# Antibody substitutions against a PilZ domain-containing protein

An antibody binding this PilZ domain-containing protein from Carnobacteriaceae faced a mixed surface, where hydrophobic side chains lay among amides, exposed backbone and charges of both signs. The chemical problem was to cover the nonpolar parts while giving polar groups partners in place of the water they lost.

Target sequence: MLNRRRLFRVRIKGFEQATMINYANKKSTYNIILINISGNGLSFMSRKKFPISKYNKYTFRFELEGEKFELEGYIVRNSFKEEDRYIKYGVKLITLSTKKESELIRRINKYQSRHYRNNILEDQKY

Starting antibody Fv: VH: QVQLQESGPGLVKPSQTLSLTCSFSGFSLSSRKEGVGWIRQPSGKGLEWLAHITMNDRKNYNPSLKSRLTISKDTSKNQVSLKITSVTAADTAVYFCARLRSPPFRFDSWGQGTLVTVSS VL: DIQMTQSTSSLSASVGDRVTITCRASQSVDDFINWYQQKPGKAVKLLIYWGDYLQSGVPSRFSGSGSGTDYTLTISSLQQEDFATYFCQQTRPGSWTFGQGTKLEIK

Residues were numbered sequentially along each chain, not by an antibody convention. All structures and binding outcomes were computed, and none was checked by experiment. Each mutant was compared with the reference, meaning the best design up to that point.

## Heavy-chain K33E

Put simply, K33E left the antibody predicted to hold the target about as tightly as before. In CDR-H1, heavy-chain Lys33 had rested against target Tyr126, whereas the glutamate lay against target Phe15. Heavy-chain Arg32 gained contact with target Gly14, and light-chain Asp30 lost a hydrogen bond to target Asn31. These exchanges may have balanced out, and the reference stayed unchanged.

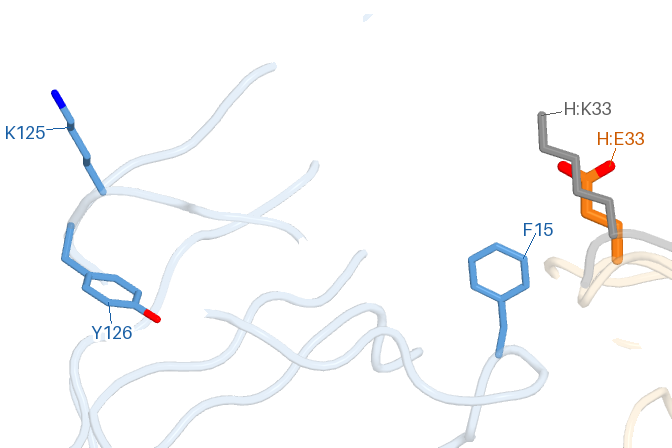
Heavy-chain K33E is shown with the old side chain in gray, the new one in orange, and target Phe15, Lys125 and Tyr126 in blue. Dashes in these pictures mark polar contacts in a single prediction; a bond that most other predictions lack is treated as absent in the text.

## Light-chain F32N

With F32N, the predicted association deteriorated sharply. Light-chain Phe32, in CDR-L1, had lain against target Gln17, Asn31 and Ile33. The mutant could not be placed reliably on the target, so its contacts were unknown. A small polar amide probably could not replace the ring's broad packing surface, and phenylalanine was kept.

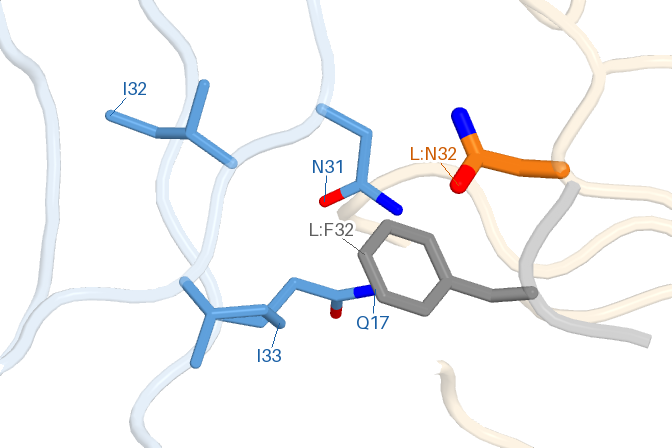
Light-chain F32N is shown with target Gln17, Asn31, Ile32 and Ile33.

## Heavy-chain S31K

Set side by side, the S31K mutant and the reference were predicted to bind about equally. Neither serine nor lysine made a persistent target contact from this CDR-H1 position. Heavy-chain Asn56 and Arg58 each lost an interaction with target Lys13, at no evident cost. The substitution was not carried forward.

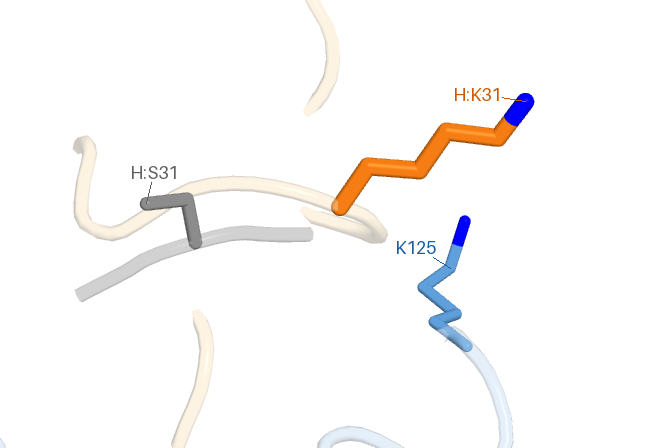
Heavy-chain S31K is shown with target Lys125, with the old binder superimposed on the new pose.

## Heavy-chain M55Y

When the antibody carried M55Y, its computed affinity held roughly steady. Heavy-chain Met55, in CDR-H2, had packed against target Glu122, while tyrosine only grazed that residue and target Lys13. Neighbouring heavy-chain residues lost contacts with Lys13, but the light chain gained packing against target Tyr30 and Ile32. The ring offered no apparent net benefit, so methionine stayed.

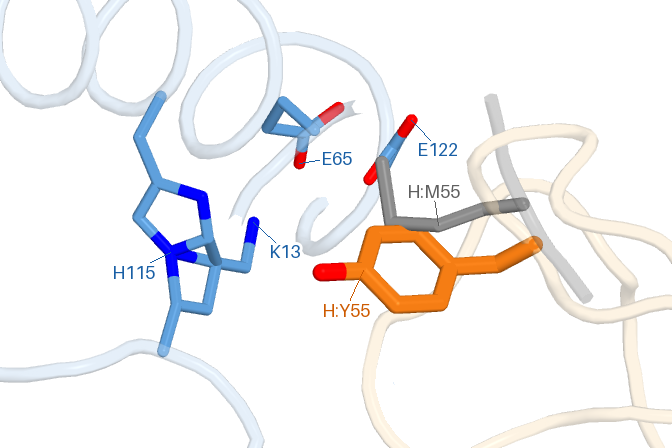
Heavy-chain M55Y is shown with target Lys13, Glu65, His115 and Glu122, with the old binder overlaid on the new pose.

## Light-chain R92V

After R92V, the complex was predicted to form more readily. Light-chain Arg92, in CDR-L3, had hydrogen-bonded to target Asn31, and valine packed against that residue instead. Light-chain Phe32 gained contact with target Ile32, as did light-chain Pro93 with target Ala18, although heavy-chain Asn56 lost its backbone hydrogen bond to target Lys13.

A compact, branched side chain may have let the light chain settle against these strands better than a long, flexible one, making the hydrogen bond worth giving up. This mutant became the reference.

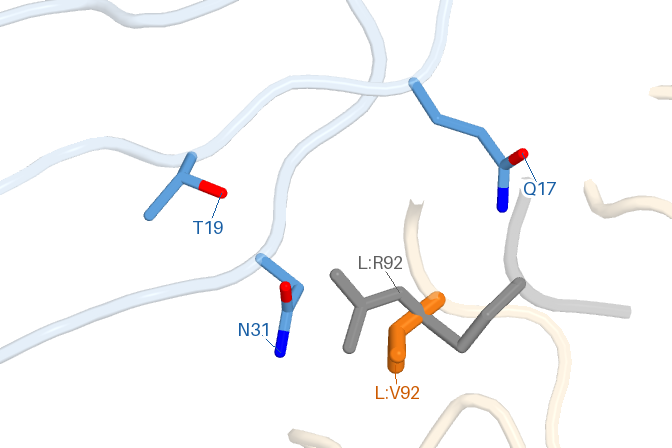
Light-chain R92V is shown with target Gln17, Thr19 and Asn31.

## Heavy-chain S30D

In short, S30D made little difference to predicted binding. Heavy-chain Ser30, in CDR-H1, had only brushed target Glu122, and aspartate found no lasting partner. The position seemed too peripheral for the added charge to matter, and serine was retained.

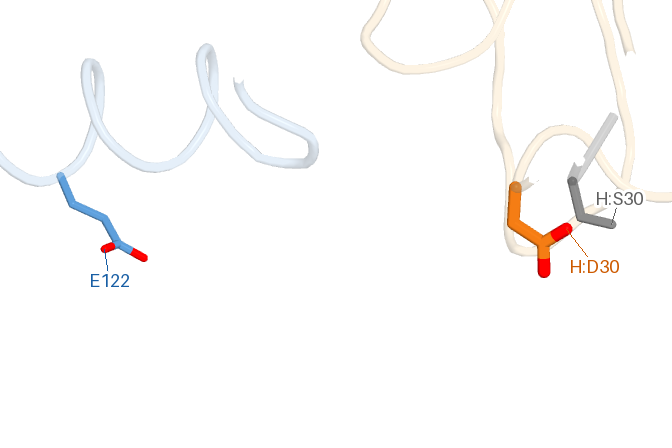
Heavy-chain S30D is shown with target Glu122.

## Light-chain D30Y

With D30Y, the modelled association became far worse. Light-chain Asp30, in CDR-L1, had hydrogen-bonded to both the backbone and side chain of target Asn31 while nestling against target Tyr30, Asn31 and Lys48. No dependable pose emerged for the mutant. Tyrosine removed the carboxylate and added a bulky ring, either of which could have upset this polar site. The reference kept aspartate.

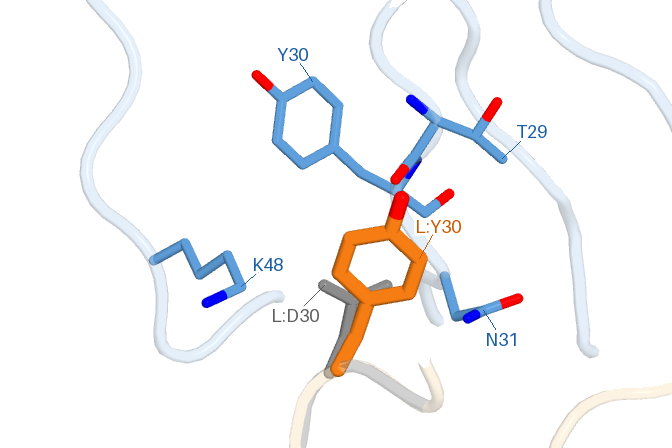
Light-chain D30Y is shown with target Thr29, Tyr30, Asn31 and Lys48, with the mutant superimposed on the earlier design's pose.

## Light-chain Y53W

Against the reference, the Y53W mutant was predicted to bind more weakly. Light-chain Tyr53, in CDR-L2, had packed against target Arg47 and Arg85 and hydrogen-bonded to the backbone of target Asp84. Tryptophan touched all three but made no such bond, and light-chain Pro93 lost contact with target Ala18. The larger ring apparently could not make up for a well-placed hydroxyl, so tyrosine stayed.

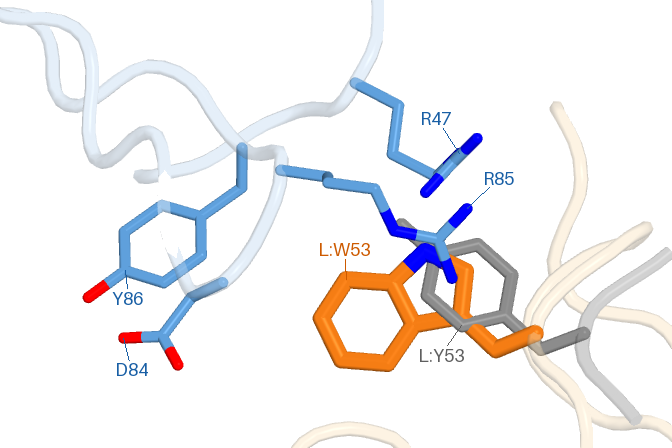
Light-chain Y53W is shown with target Arg47, Asp84, Arg85 and Tyr86.

## Heavy-chain S31N

For the antibody carrying S31N, expected affinity remained about level. In the current reference, heavy-chain Ser31 hydrogen-bonded to target Glu122, which asparagine merely skimmed. Together with S31K, this suggested that little depended on this CDR-H1 side chain. The reference did not change.

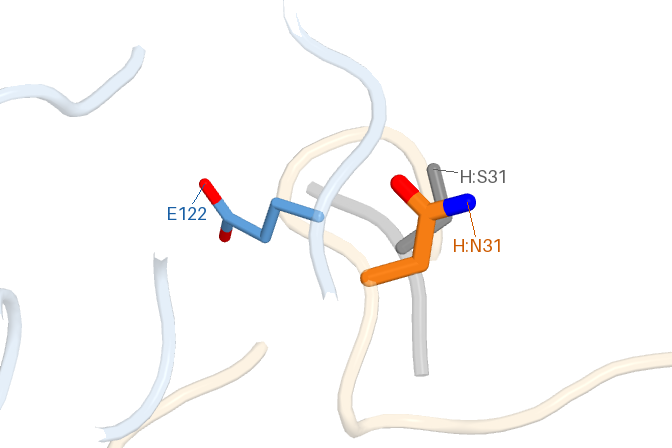
Heavy-chain S31N is shown with target Glu122.

## Heavy-chain N60R

Once the antibody underwent N60R, its complex was expected to form more readily. Heavy-chain Asn60, in CDR-H2, had made no stable target contact. Arginine formed a salt bridge with target Glu16 and a hydrogen bond to the backbone of target Glu63. Its length and positive charge probably let it engage an acidic patch beyond the reach of asparagine. This mutant, which also carried light-chain R92V, became the reference.

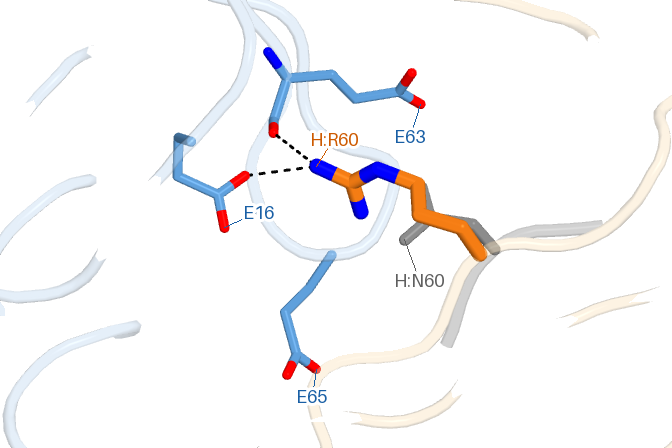
Heavy-chain N60R is shown with target Glu16, Glu63 and Glu65.

## Heavy-chain T54R

Put simply, T54R was predicted to make the antibody stick more tightly. Heavy-chain Thr54, also in CDR-H2, had lacked a consistent partner. Arginine hydrogen-bonded to the backbone of target Phe15 and made a further salt bridge with target Glu16.

A guanidinium group can donate several hydrogen bonds, which suits a carboxylate next to exposed backbone. That gain seemed to outweigh a newly close approach between heavy-chain Arg32 and target Lys13, both positive. The substitution joined the reference.

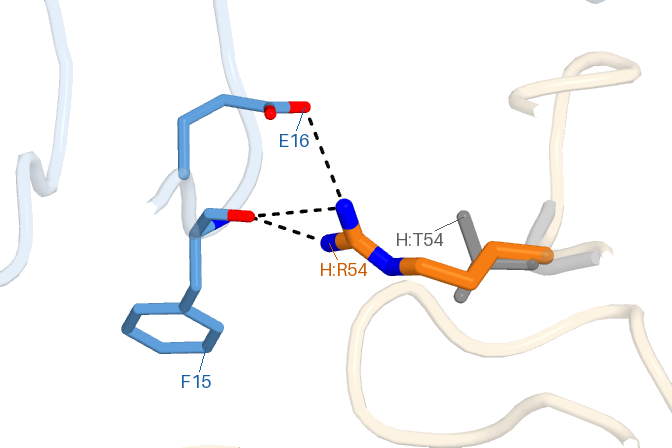
Heavy-chain T54R is shown with target Phe15 and Glu16.

## Light-chain V29I

With V29I, the predicted association seemed to hold. At this CDR-L1 position, valine and isoleucine alike made only glancing contact with target Asn31. Heavy-chain Arg60 gained a salt bridge with target Glu63, but no clear benefit followed, and valine was kept.

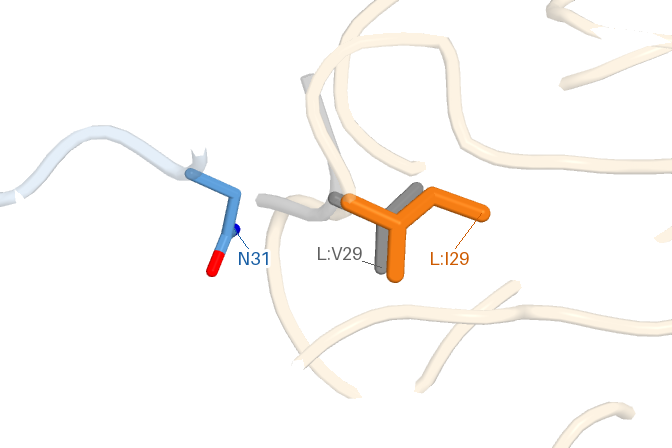
Light-chain V29I is shown with target Asn31.

## Light-chain T91A

The T91A mutant roughly matched the reference in computed binding. Light-chain Thr91, in CDR-L3, had scarcely reached target Gln17, whereas alanine hydrogen-bonded to it through its own backbone. Heavy-chain Arg32 gained a salt bridge with target Glu122, and heavy-chain Lys33 met target Tyr126. The contacts did not explain why these additions brought no advantage. Threonine remained.

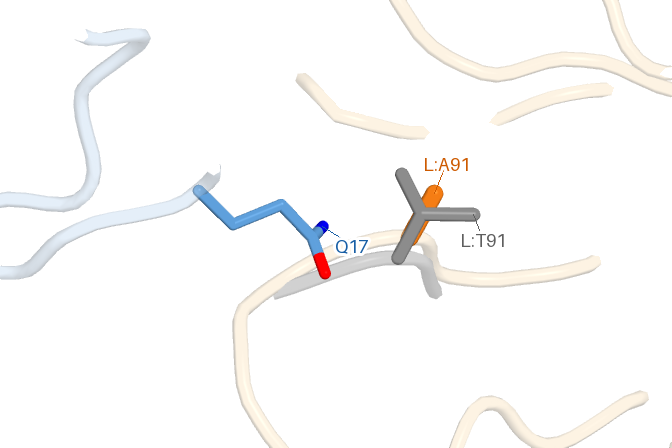
Light-chain T91A is shown with target Gln17.

## Light-chain D30M

When the antibody carried D30M, its predicted affinity fell. In this reference, light-chain Asp30 had a salt bridge with target Lys48 as well as its hydrogen bonds to target Asn31. Methionine offered only packing, against those residues and target Tyr30. Light-chain Trp96 also lost its hydrogen bond and packing with target Gln17.

New interactions did not compensate: the backbones of heavy-chain Phe105 and light-chain Val29 bonded to target Gln17 and Asn31, respectively, and light-chain Asp31 paired with target Lys48. Since both methionine and tyrosine fared worse, this CDR-L1 site probably depended on the polar bonds of aspartate, which was kept.

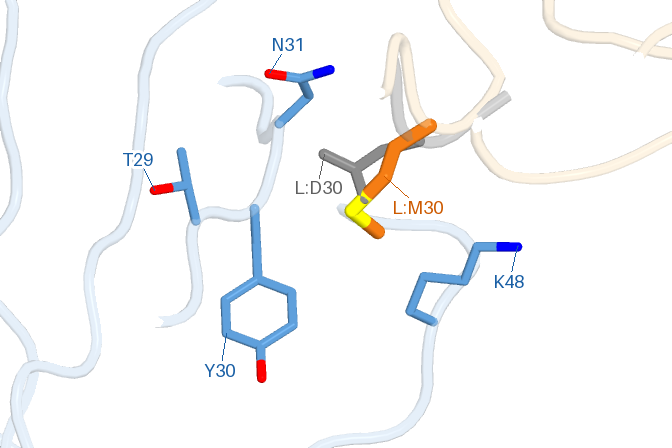
Light-chain D30M is shown with target Thr29, Tyr30, Asn31 and Lys48.

## The resulting design

The best design combined light-chain R92V with heavy-chain N60R and T54R. It was predicted to bind far better than the start, and its interface was modelled with moderate confidence.

Final antibody Fv: VH: QVQLQESGPGLVKPSQTLSLTCSFSGFSLSSRKEGVGWIRQPSGKGLEWLAHIRMNDRKRYNPSLKSRLTISKDTSKNQVSLKITSVTAADTAVYFCARLRSPPFRFDSWGQGTLVTVSS VL: DIQMTQSTSSLSASVGDRVTITCRASQSVDDFINWYQQKPGKAVKLLIYWGDYLQSGVPSRFSGSGSGTDYTLTISSLQQEDFATYFCQQTVPGSWTFGQGTKLEIK

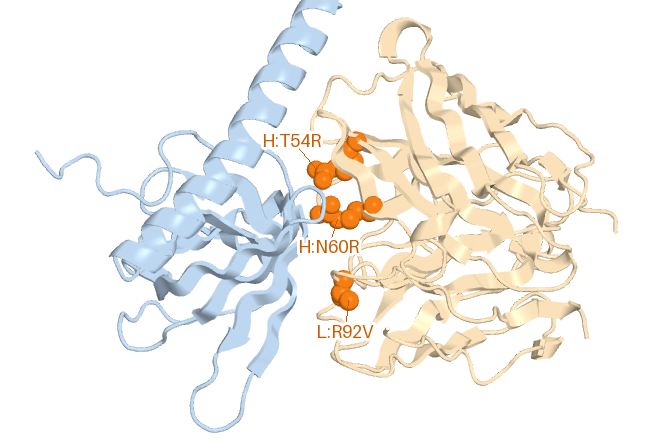
The whole final complex is shown with the target in pale blue, the antibody in pale orange, and the side chains that differ from the start as orange spheres.

## What the target asked of a binder

The predictions favored long, positive side chains around target Glu16, supplied by heavy-chain Arg54 and Arg60 alongside Arg58. Around target Asn31, they favored a light chain with a small, acidic hydrogen-bond acceptor at position 30, an aromatic ring at 32 and a compact hydrophobic residue at 92. At light-chain position 53, they preferred tyrosine, which combined packing with a bond to the target backbone.

Other modelled contacts went untested by substitution. Heavy-chain Pro103 and light-chain Trp50 covered target Ile33 and Met45, while light-chain Asp52 paired with target Arg47 and Arg85.

The substitutions tried at heavy-chain positions 30, 31, 33 and 55 and light-chain positions 29 and 91 changed little. What the predictions argued against was replacing light-chain Asp30 with a larger uncharged residue, exchanging light-chain Phe32 for a small polar one, or trading the hydroxyl of light-chain Tyr53 for a bigger ring.